The starting design is a 91-residue helical minibinder set against Rv2302, an uncharacterized protein from Mycobacterium tuberculosis.

Starting design: SRMERDIRLAVRYYNRVMRLVRGMRNLSDILAASREYLSRRRREVSPRVRRVIMALVLVKKSGESPEDISFGNDEEASRIFLEAYRRVRAQ

Target: MHAKVGDYLVVKGTTTERHDQHAEIIEVRSADGSPPYVVRWLVNGHETTVYPGSDAVVVTATEHAEAEKRAAARAGHAAT

In silico complex, binder last:
């Protein structure tokens, strides 16, 4: 797993009731982009240092924005 | 119990890693050397326990609070980490 500052960490939900958790990577402690990452969680703005396991993926800011647009379109358009 | 065994392994290999990186000052180099050492111990130390050891090294060398460390959804790693942390502080 390799990341740079500005990438996003997505920790996959384990059930249909547990949603994916999203965080912005704000610091990378390694030279090669390997864990750990200092992240800011989107849900609450808190900063933690994460050692991700197989339940997490790194995506670029562009990929994350695109995926969020698609998710918002699916969830919101029917209500308005 | 399996958790107790994992805690004891975390403490044991943390102490070994700390001897390896003694005298190093650059955090990135410390983490790289620790990761490399643990990568050669895959039969002895599970991926979960290796992440716990890396977190223990990070906390010691960076001064970061153990409460600021996350293992994603791996609650067992978190429990092993916190107990191993208490034990290494008591040494």
């Amino acid at each position: 797993m390799h990341a740079k500052v500005g990438d996003y960490l997505v920790v996959k939900g384990t059930t249909t009731e547990r949603h994916d958790q999203h965080a912005e990577i704000i610091e990378v402690r390694s030279a090669d982009g390997s864990p750990p990452y200092v992240v800011r969680w989107l849900v609450n703005g808190h900063e933690t240092t994460v050692y991700p396991g197989s339940d997490a993926v790194v995506v670029t800011a562009t990929e994350h924005a695109e995926a969020e647009k698609r998710a918002a379109a699916r969830a919101g358009h029917a209500a308005t | 119990s399996r958790m107790e065994r994992d805690i004891r392994l975390a403490v044991r290999y943390y102490n070994r890693v700390m001897r390896l990186v003694r005298g190093m000052r650059n955090l990135s180099d410390i983490l790289a050397a620790s990761r490399e050492y643990l990568s050669r111990r895959r039969r002895e130390v599970s991926p979960r326990v290796r992440r716990v050891i890396m977190a223990l090294v990070l906390v010691k060398k960076s001064g970061e609070s153990p409460e600021d460390i996350s293992f994603g959804n791996d609650e067992e790693a978190s429990r092993i980490f916190l107990e191993a942390y208490r034990r290494v502080r008591a040494q």

All structures here are computed, so every effect on binding is a prediction rather than a measurement.

A binder loop runs along a target strand, with Asp68 and Ser70 making backbone-to-backbone hydrogen bonds to the target's Thr49–Tyr51 stretch. Before this pairing, binder Glu64 forms a salt bridge with target Arg29; after it, binder Asn73 reaches target Lys12, Thr14 and Asp55. From helix 3, binder Arg51, Met54 and Ala55 gather around target Tyr51. From helix 2, binder Ser28, Leu31 and Arg35 meet the target loop between Ala31 and Pro36.

Each candidate mutates the reference, meaning the best binder so far, which is initially the starting design.

## Candidate 1

Q: What does Met54Arg + Arg89Lys do?

A: The pair ranks better and becomes the reference. Like methionine, Arg54 rests against target Tyr51 and hydrogen-bonds to it through the backbone. Position 89, on helix 4, has no lasting target contact either way. Elsewhere, binder Arg35 gains a salt bridge with target Asp32 but loses its bond to Pro35. Neither mutation can be credited alone.

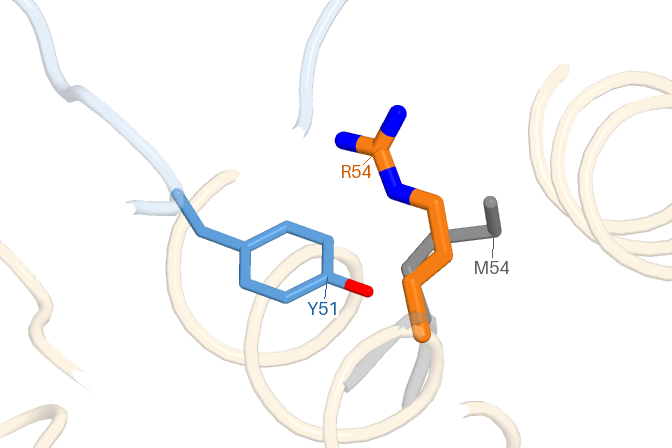
Met54Arg beside target Tyr51, with the old side chain gray, the new one orange and the target blue. Each close-up shows one of several predicted models, with close polar atoms joined by dashes; only those that persist from model to model count as bonds in the text.

## Candidate 2

Q: How does Ile69Lys fare in the binder loop?

A: It ranks far worse. Isoleucine lies against target Thr49 and Tyr51, whereas the lysine variant cannot be placed reliably. A flexible, charged side chain probably suits this snug spot poorly.

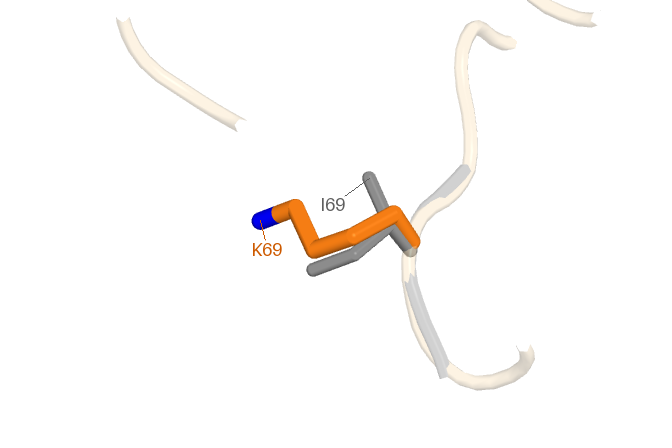
Ile69Lys, with the reference binder overlaid on the candidate's pose.

## Candidate 3

Q: What follows from Arg54Gln on helix 3?

A: Predicted affinity is higher, and Gln54 is carried forward. The backbone hydrogen bond and packing with target Tyr51 persist, so the contacts do not explain the gain. A shorter, neutral side chain may be easier to accommodate.

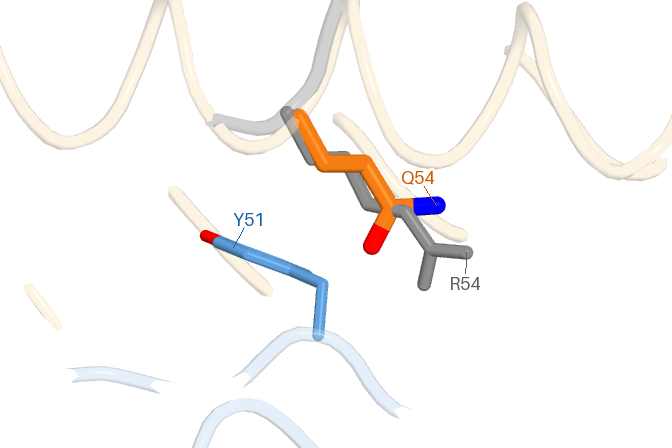
Arg54Gln next to target Tyr51.

## Candidate 4

Q: How does Ile69Phe compare with the reference?

A: It scores below the reference. Both side chains touch target Thr49, but binder Gln54 loses its backbone bond to target Tyr51 as binder Arg51 gains a bond to that residue. The larger ring may disturb its neighbors, suggesting that shape matters here as well as hydrophobicity.

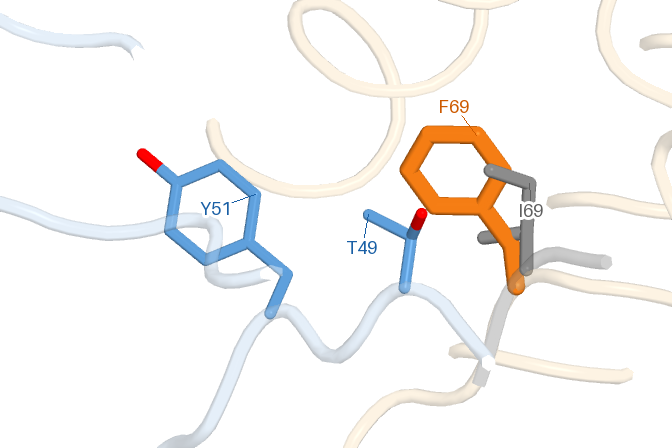
Ile69Phe with target Thr49 and Tyr51.

## Candidate 5

Q: What happens with Asn73Trp in the loop?

A: This candidate is predicted to bind far worse. Asn73 hydrogen-bonds to target Lys12, Arg18 and Asp55. Tryptophan instead bonds to the backbone of target Tyr51, and the binder shifts, taking its Ala55 off that tyrosine. A bulky ring apparently cannot replace a small amide in this polar network.

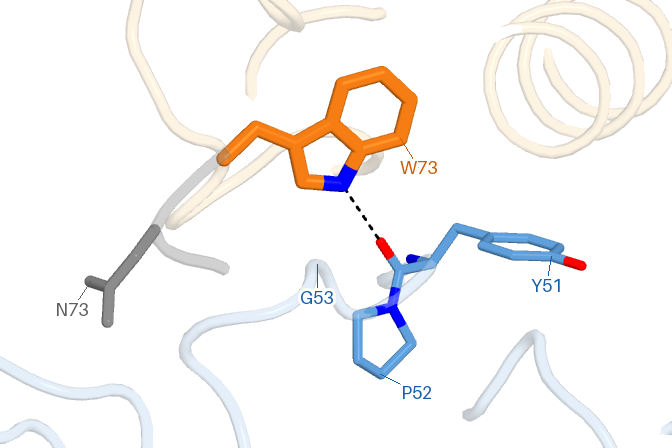
Asn73Trp near target Tyr51, Pro52 and Gly53, with the reference binder overlaid on the candidate's pose.

## Candidate 6

Q: What is the effect of Ala55Gly on helix 3?

A: The mutation is predicted to be deleterious. Alanine's methyl group sits against target Tyr51, which glycine only grazes. Lost packing is a likely cause, and glycine may also loosen the helix.

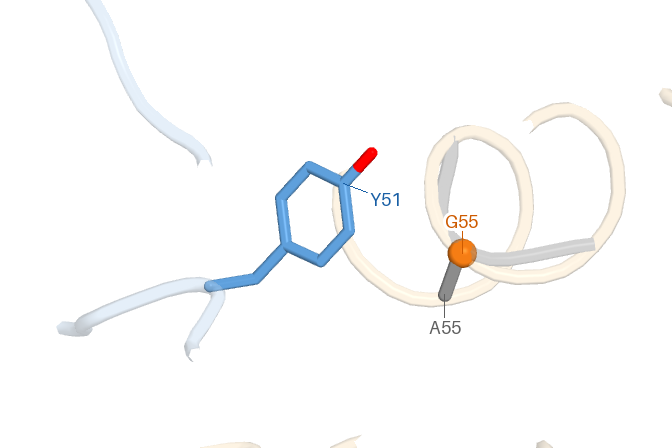
Ala55Gly beside target Tyr51.

## Candidate 7

Q: Where does Arg35Gln, on helix 2, rank?

A: It ranks worse. Arginine forms a salt bridge with target Asp32 and leans on Ser34, while the shorter, neutral glutamine only brushes Ser34 and Pro35. Binder Leu31 also leaves target Pro36. Arginine's charge and reach may help seat this helix.

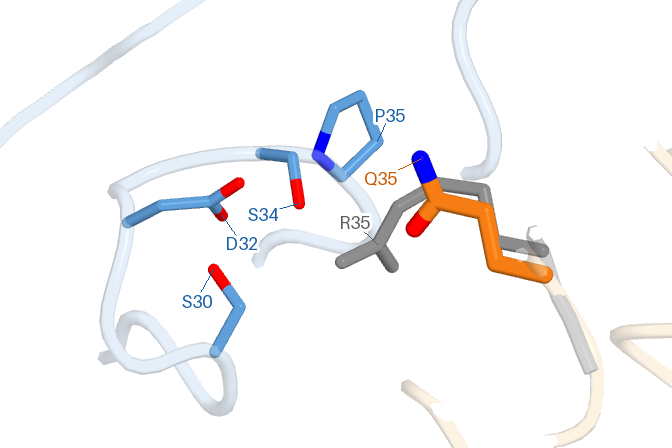
Arg35Gln with target Ser30, Asp32, Ser34 and Pro35.

## Candidate 8

Q: What does Leu31Tyr do on the same helix?

A: Predicted affinity is lower. Tyrosine keeps leucine's contact with target Pro36 and adds packing and a hydrogen bond at Pro35. However, binder Gln54 loses its backbone bond to target Tyr51, and binder Ile69 comes off target Thr49. The local gains seem to cost fit at the center.

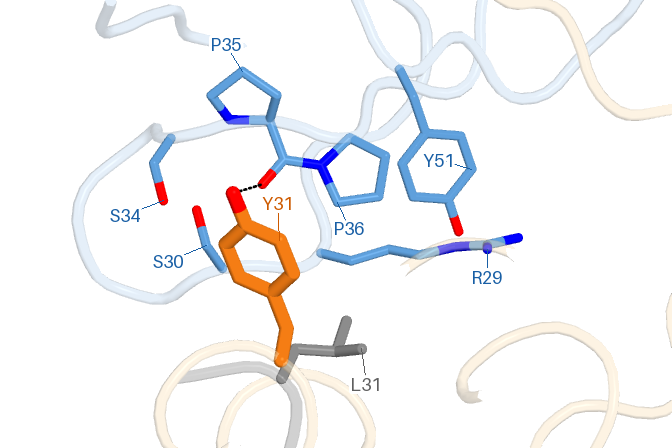
Leu31Tyr among target residues including Pro35, Pro36 and Tyr51.

## Candidate 9

Q: And Leu31Met?

A: It scores far below the reference. Leucine rests on target Pro36, but methionine yields no trustworthy pose whose contacts could explain the drop. Taken with the tyrosine result, this suggests a preference for leucine's compact, branched shape.

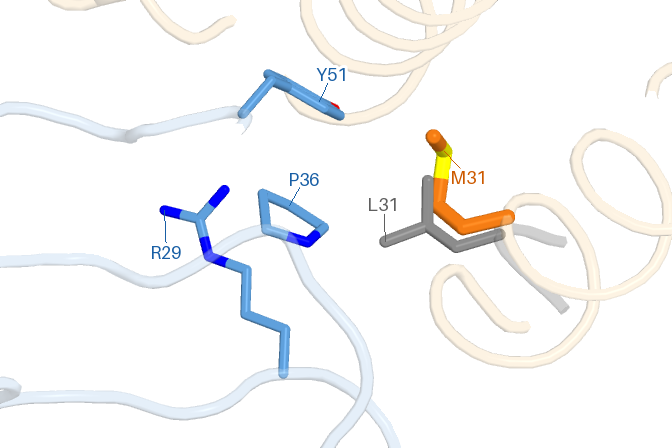
Leu31Met with target Arg29, Pro36 and Tyr51.

## Candidate 10

Q: How does the design respond to Gly72Phe in the loop?

A: It is predicted to bind far worse. Glycine skims target Val11, Val50 and Asp55, and with phenylalanine the binder's placement becomes uncertain. There may be no room for a ring, or the loop may need backbone angles that favor glycine.

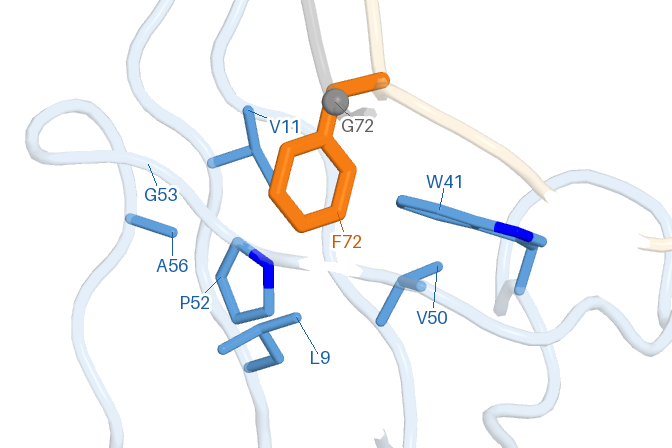
Gly72Phe among target residues including Val11, Trp41 and Val50.

## Candidate 11

Q: What comes of Arg51Met on helix 3?

A: The candidate ranks worse. Methionine lies against target Tyr51 as arginine does, so the local contact offers no explanation. Elsewhere, binder Leu31 and Leu58 leave target Pro36 and Tyr51, respectively, for target Arg29, which may reflect a less favorable seating.

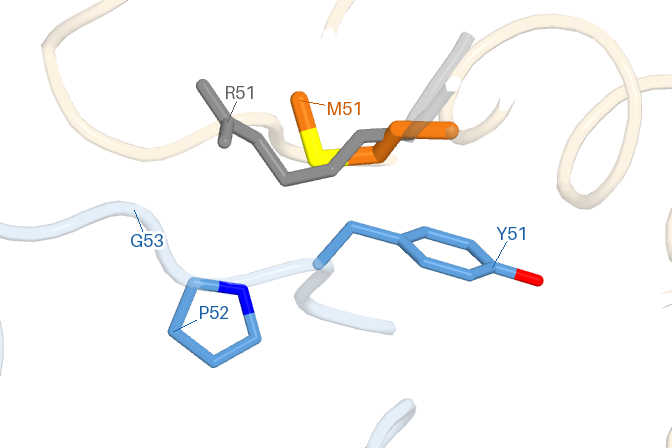
Arg51Met with target Tyr51, Pro52 and Gly53.

## Candidate 12

Q: How does Ser28Pro + Lys89Ala fare?

A: The pair is predicted to be neutral and is not kept. On helix 2, proline replaces serine's hydrogen bond to the backbone of target Arg29 with packing against that residue, perhaps an even trade. Position 89 still has no lasting contact.

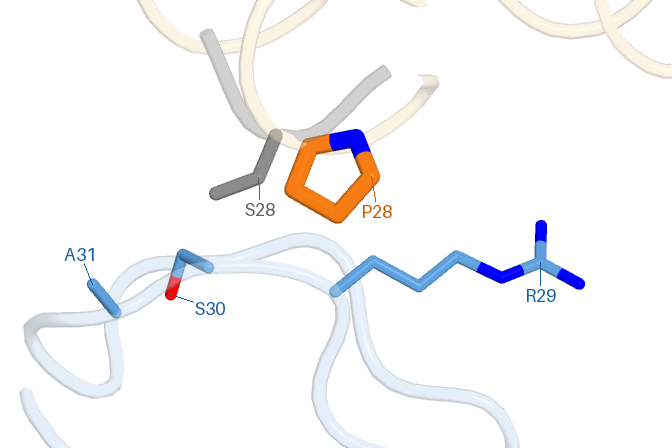
Ser28Pro beside target Arg29, Ser30 and Ala31.

## Candidate 13

Q: What is the effect of Ala55Tyr?

A: It is predicted to be deleterious. Tyrosine extends alanine's packing from target Tyr51 to Val50 and bonds to the Tyr51 backbone. Yet backbone bonds from binder Gln54 to target Tyr51 and binder Asp68 to target Thr49 disappear. If glycine is too small here, tyrosine seems too large.

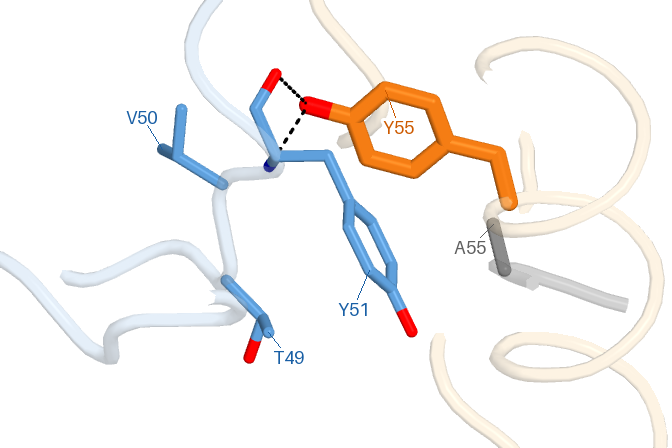
Ala55Tyr with target Thr49, Val50 and Tyr51.

## Candidate 14

Q: What happens with Gln54Ser?

A: It is predicted to be beneficial and joins the reference. Serine keeps glutamine's backbone bond and packing with target Tyr51 and adds a side-chain hydrogen bond to it. Binder Ala55 gains a backbone bond to the same tyrosine, and binder Ile69 now touches it. The small, hydroxyl-bearing residue plausibly lets the ring settle closer.

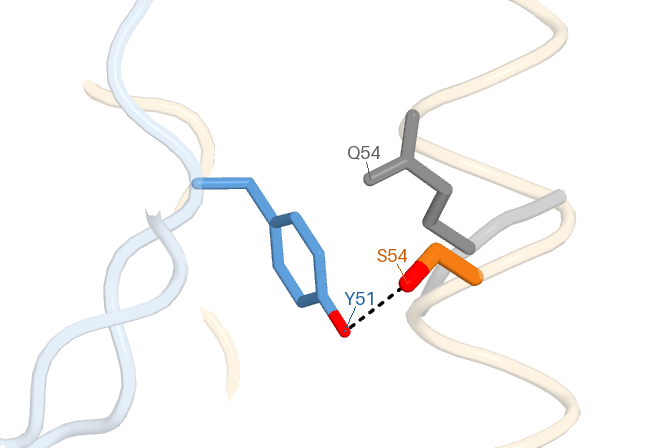
Gln54Ser next to target Tyr51.

## Candidate 15

Q: Where does Arg35Ser + Ala55Val rank?

A: It ranks far worse. Arg35 is by now only loosely in touch with the target, and serine makes no consistent contact. Val55 still meets target Tyr51, but the backbone bonds to it from binder positions 54 and 55 vanish. Valine's branching may crowd the site, although the two mutations' effects cannot be separated.

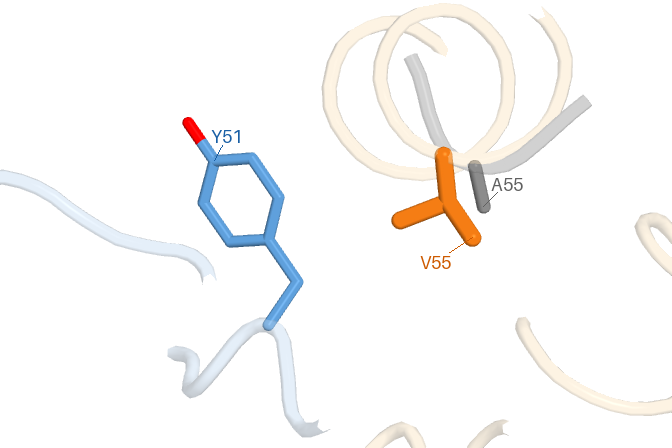
Ala55Val beside target Tyr51.

## Candidate 16

Q: What does Leu58Tyr do on helix 3?

A: It scores about level with the reference and is not kept. Leucine touches target Tyr51; tyrosine also reaches Arg29, Pro36 and Thr49, hydrogen-bonding to Arg29. Meanwhile, binder Leu27 and Ser28 lose contacts with target Arg29, and binder Leu31 with target Pro36, so gains and losses may cancel.

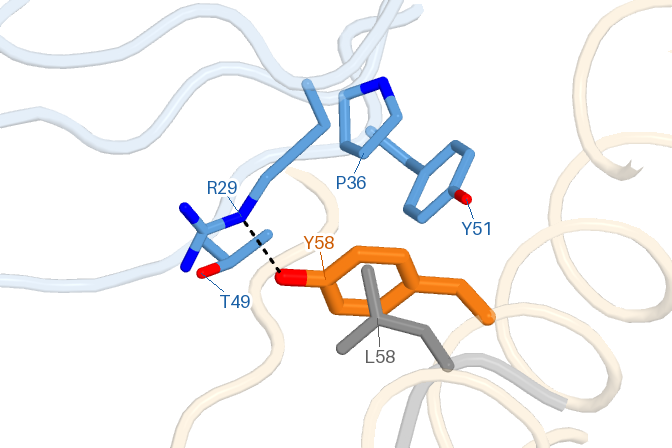
Leu58Tyr with target Arg29, Pro36, Thr49 and Tyr51.

## What the predictions favor

The best design is candidate 14, which differs from the start by Met54Ser + Arg89Lys. It ranks far better than the starting design, and its interface is modeled with confidence.

Final design: SRMERDIRLAVRYYNRVMRLVRGMRNLSDILAASREYLSRRRREVSPRVRRVISALVLVKKSGESPEDISFGNDEEASRIFLEAYRRVKAQ

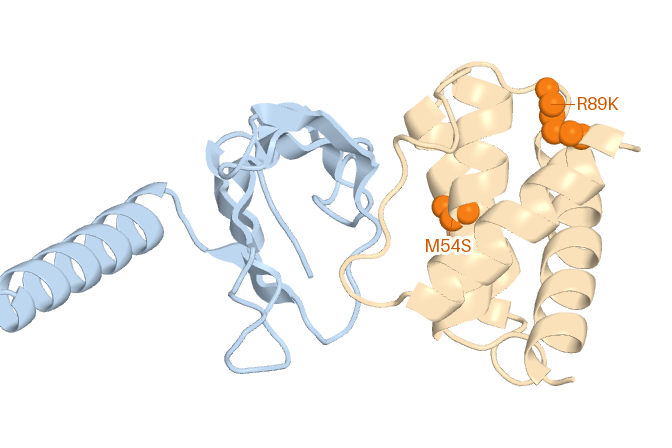
The whole final complex, with the target pale blue, the binder pale orange and the side chains changed by Met54Ser + Arg89Lys as orange spheres.

The predictions favor a binder that closely surrounds target Tyr51, here using Arg51, Ser54, Ala55, Leu58, Ile69 and Phe71. Position 54 does best with a small hydrogen-bonding side chain, position 55 with just a methyl group, and position 51 with arginine over methionine.

They also favor a binder loop that pairs with the target backbone through Asp68 and Ser70, with branched, nonpolar isoleucine at 69, glycine at 72 and a small amide at 73. Binder Glu64 retains its salt bridge to target Arg29, though no mutation tests it. On helix 2, leucine at 31 suits target Pro36, and arginine is preferred to glutamine at 35, although its contacts fade in the final design.

Binder positions 28, 58 and 89 appear more tolerant. The changes to avoid are aromatic rings at 31, 55, 69, 72 or 73, lysine at 69, methionine at 31 and glycine at 55. Extra contacts from a larger side chain bring no predicted benefit here when they come at the expense of backbone hydrogen bonds to target Thr49 or Tyr51.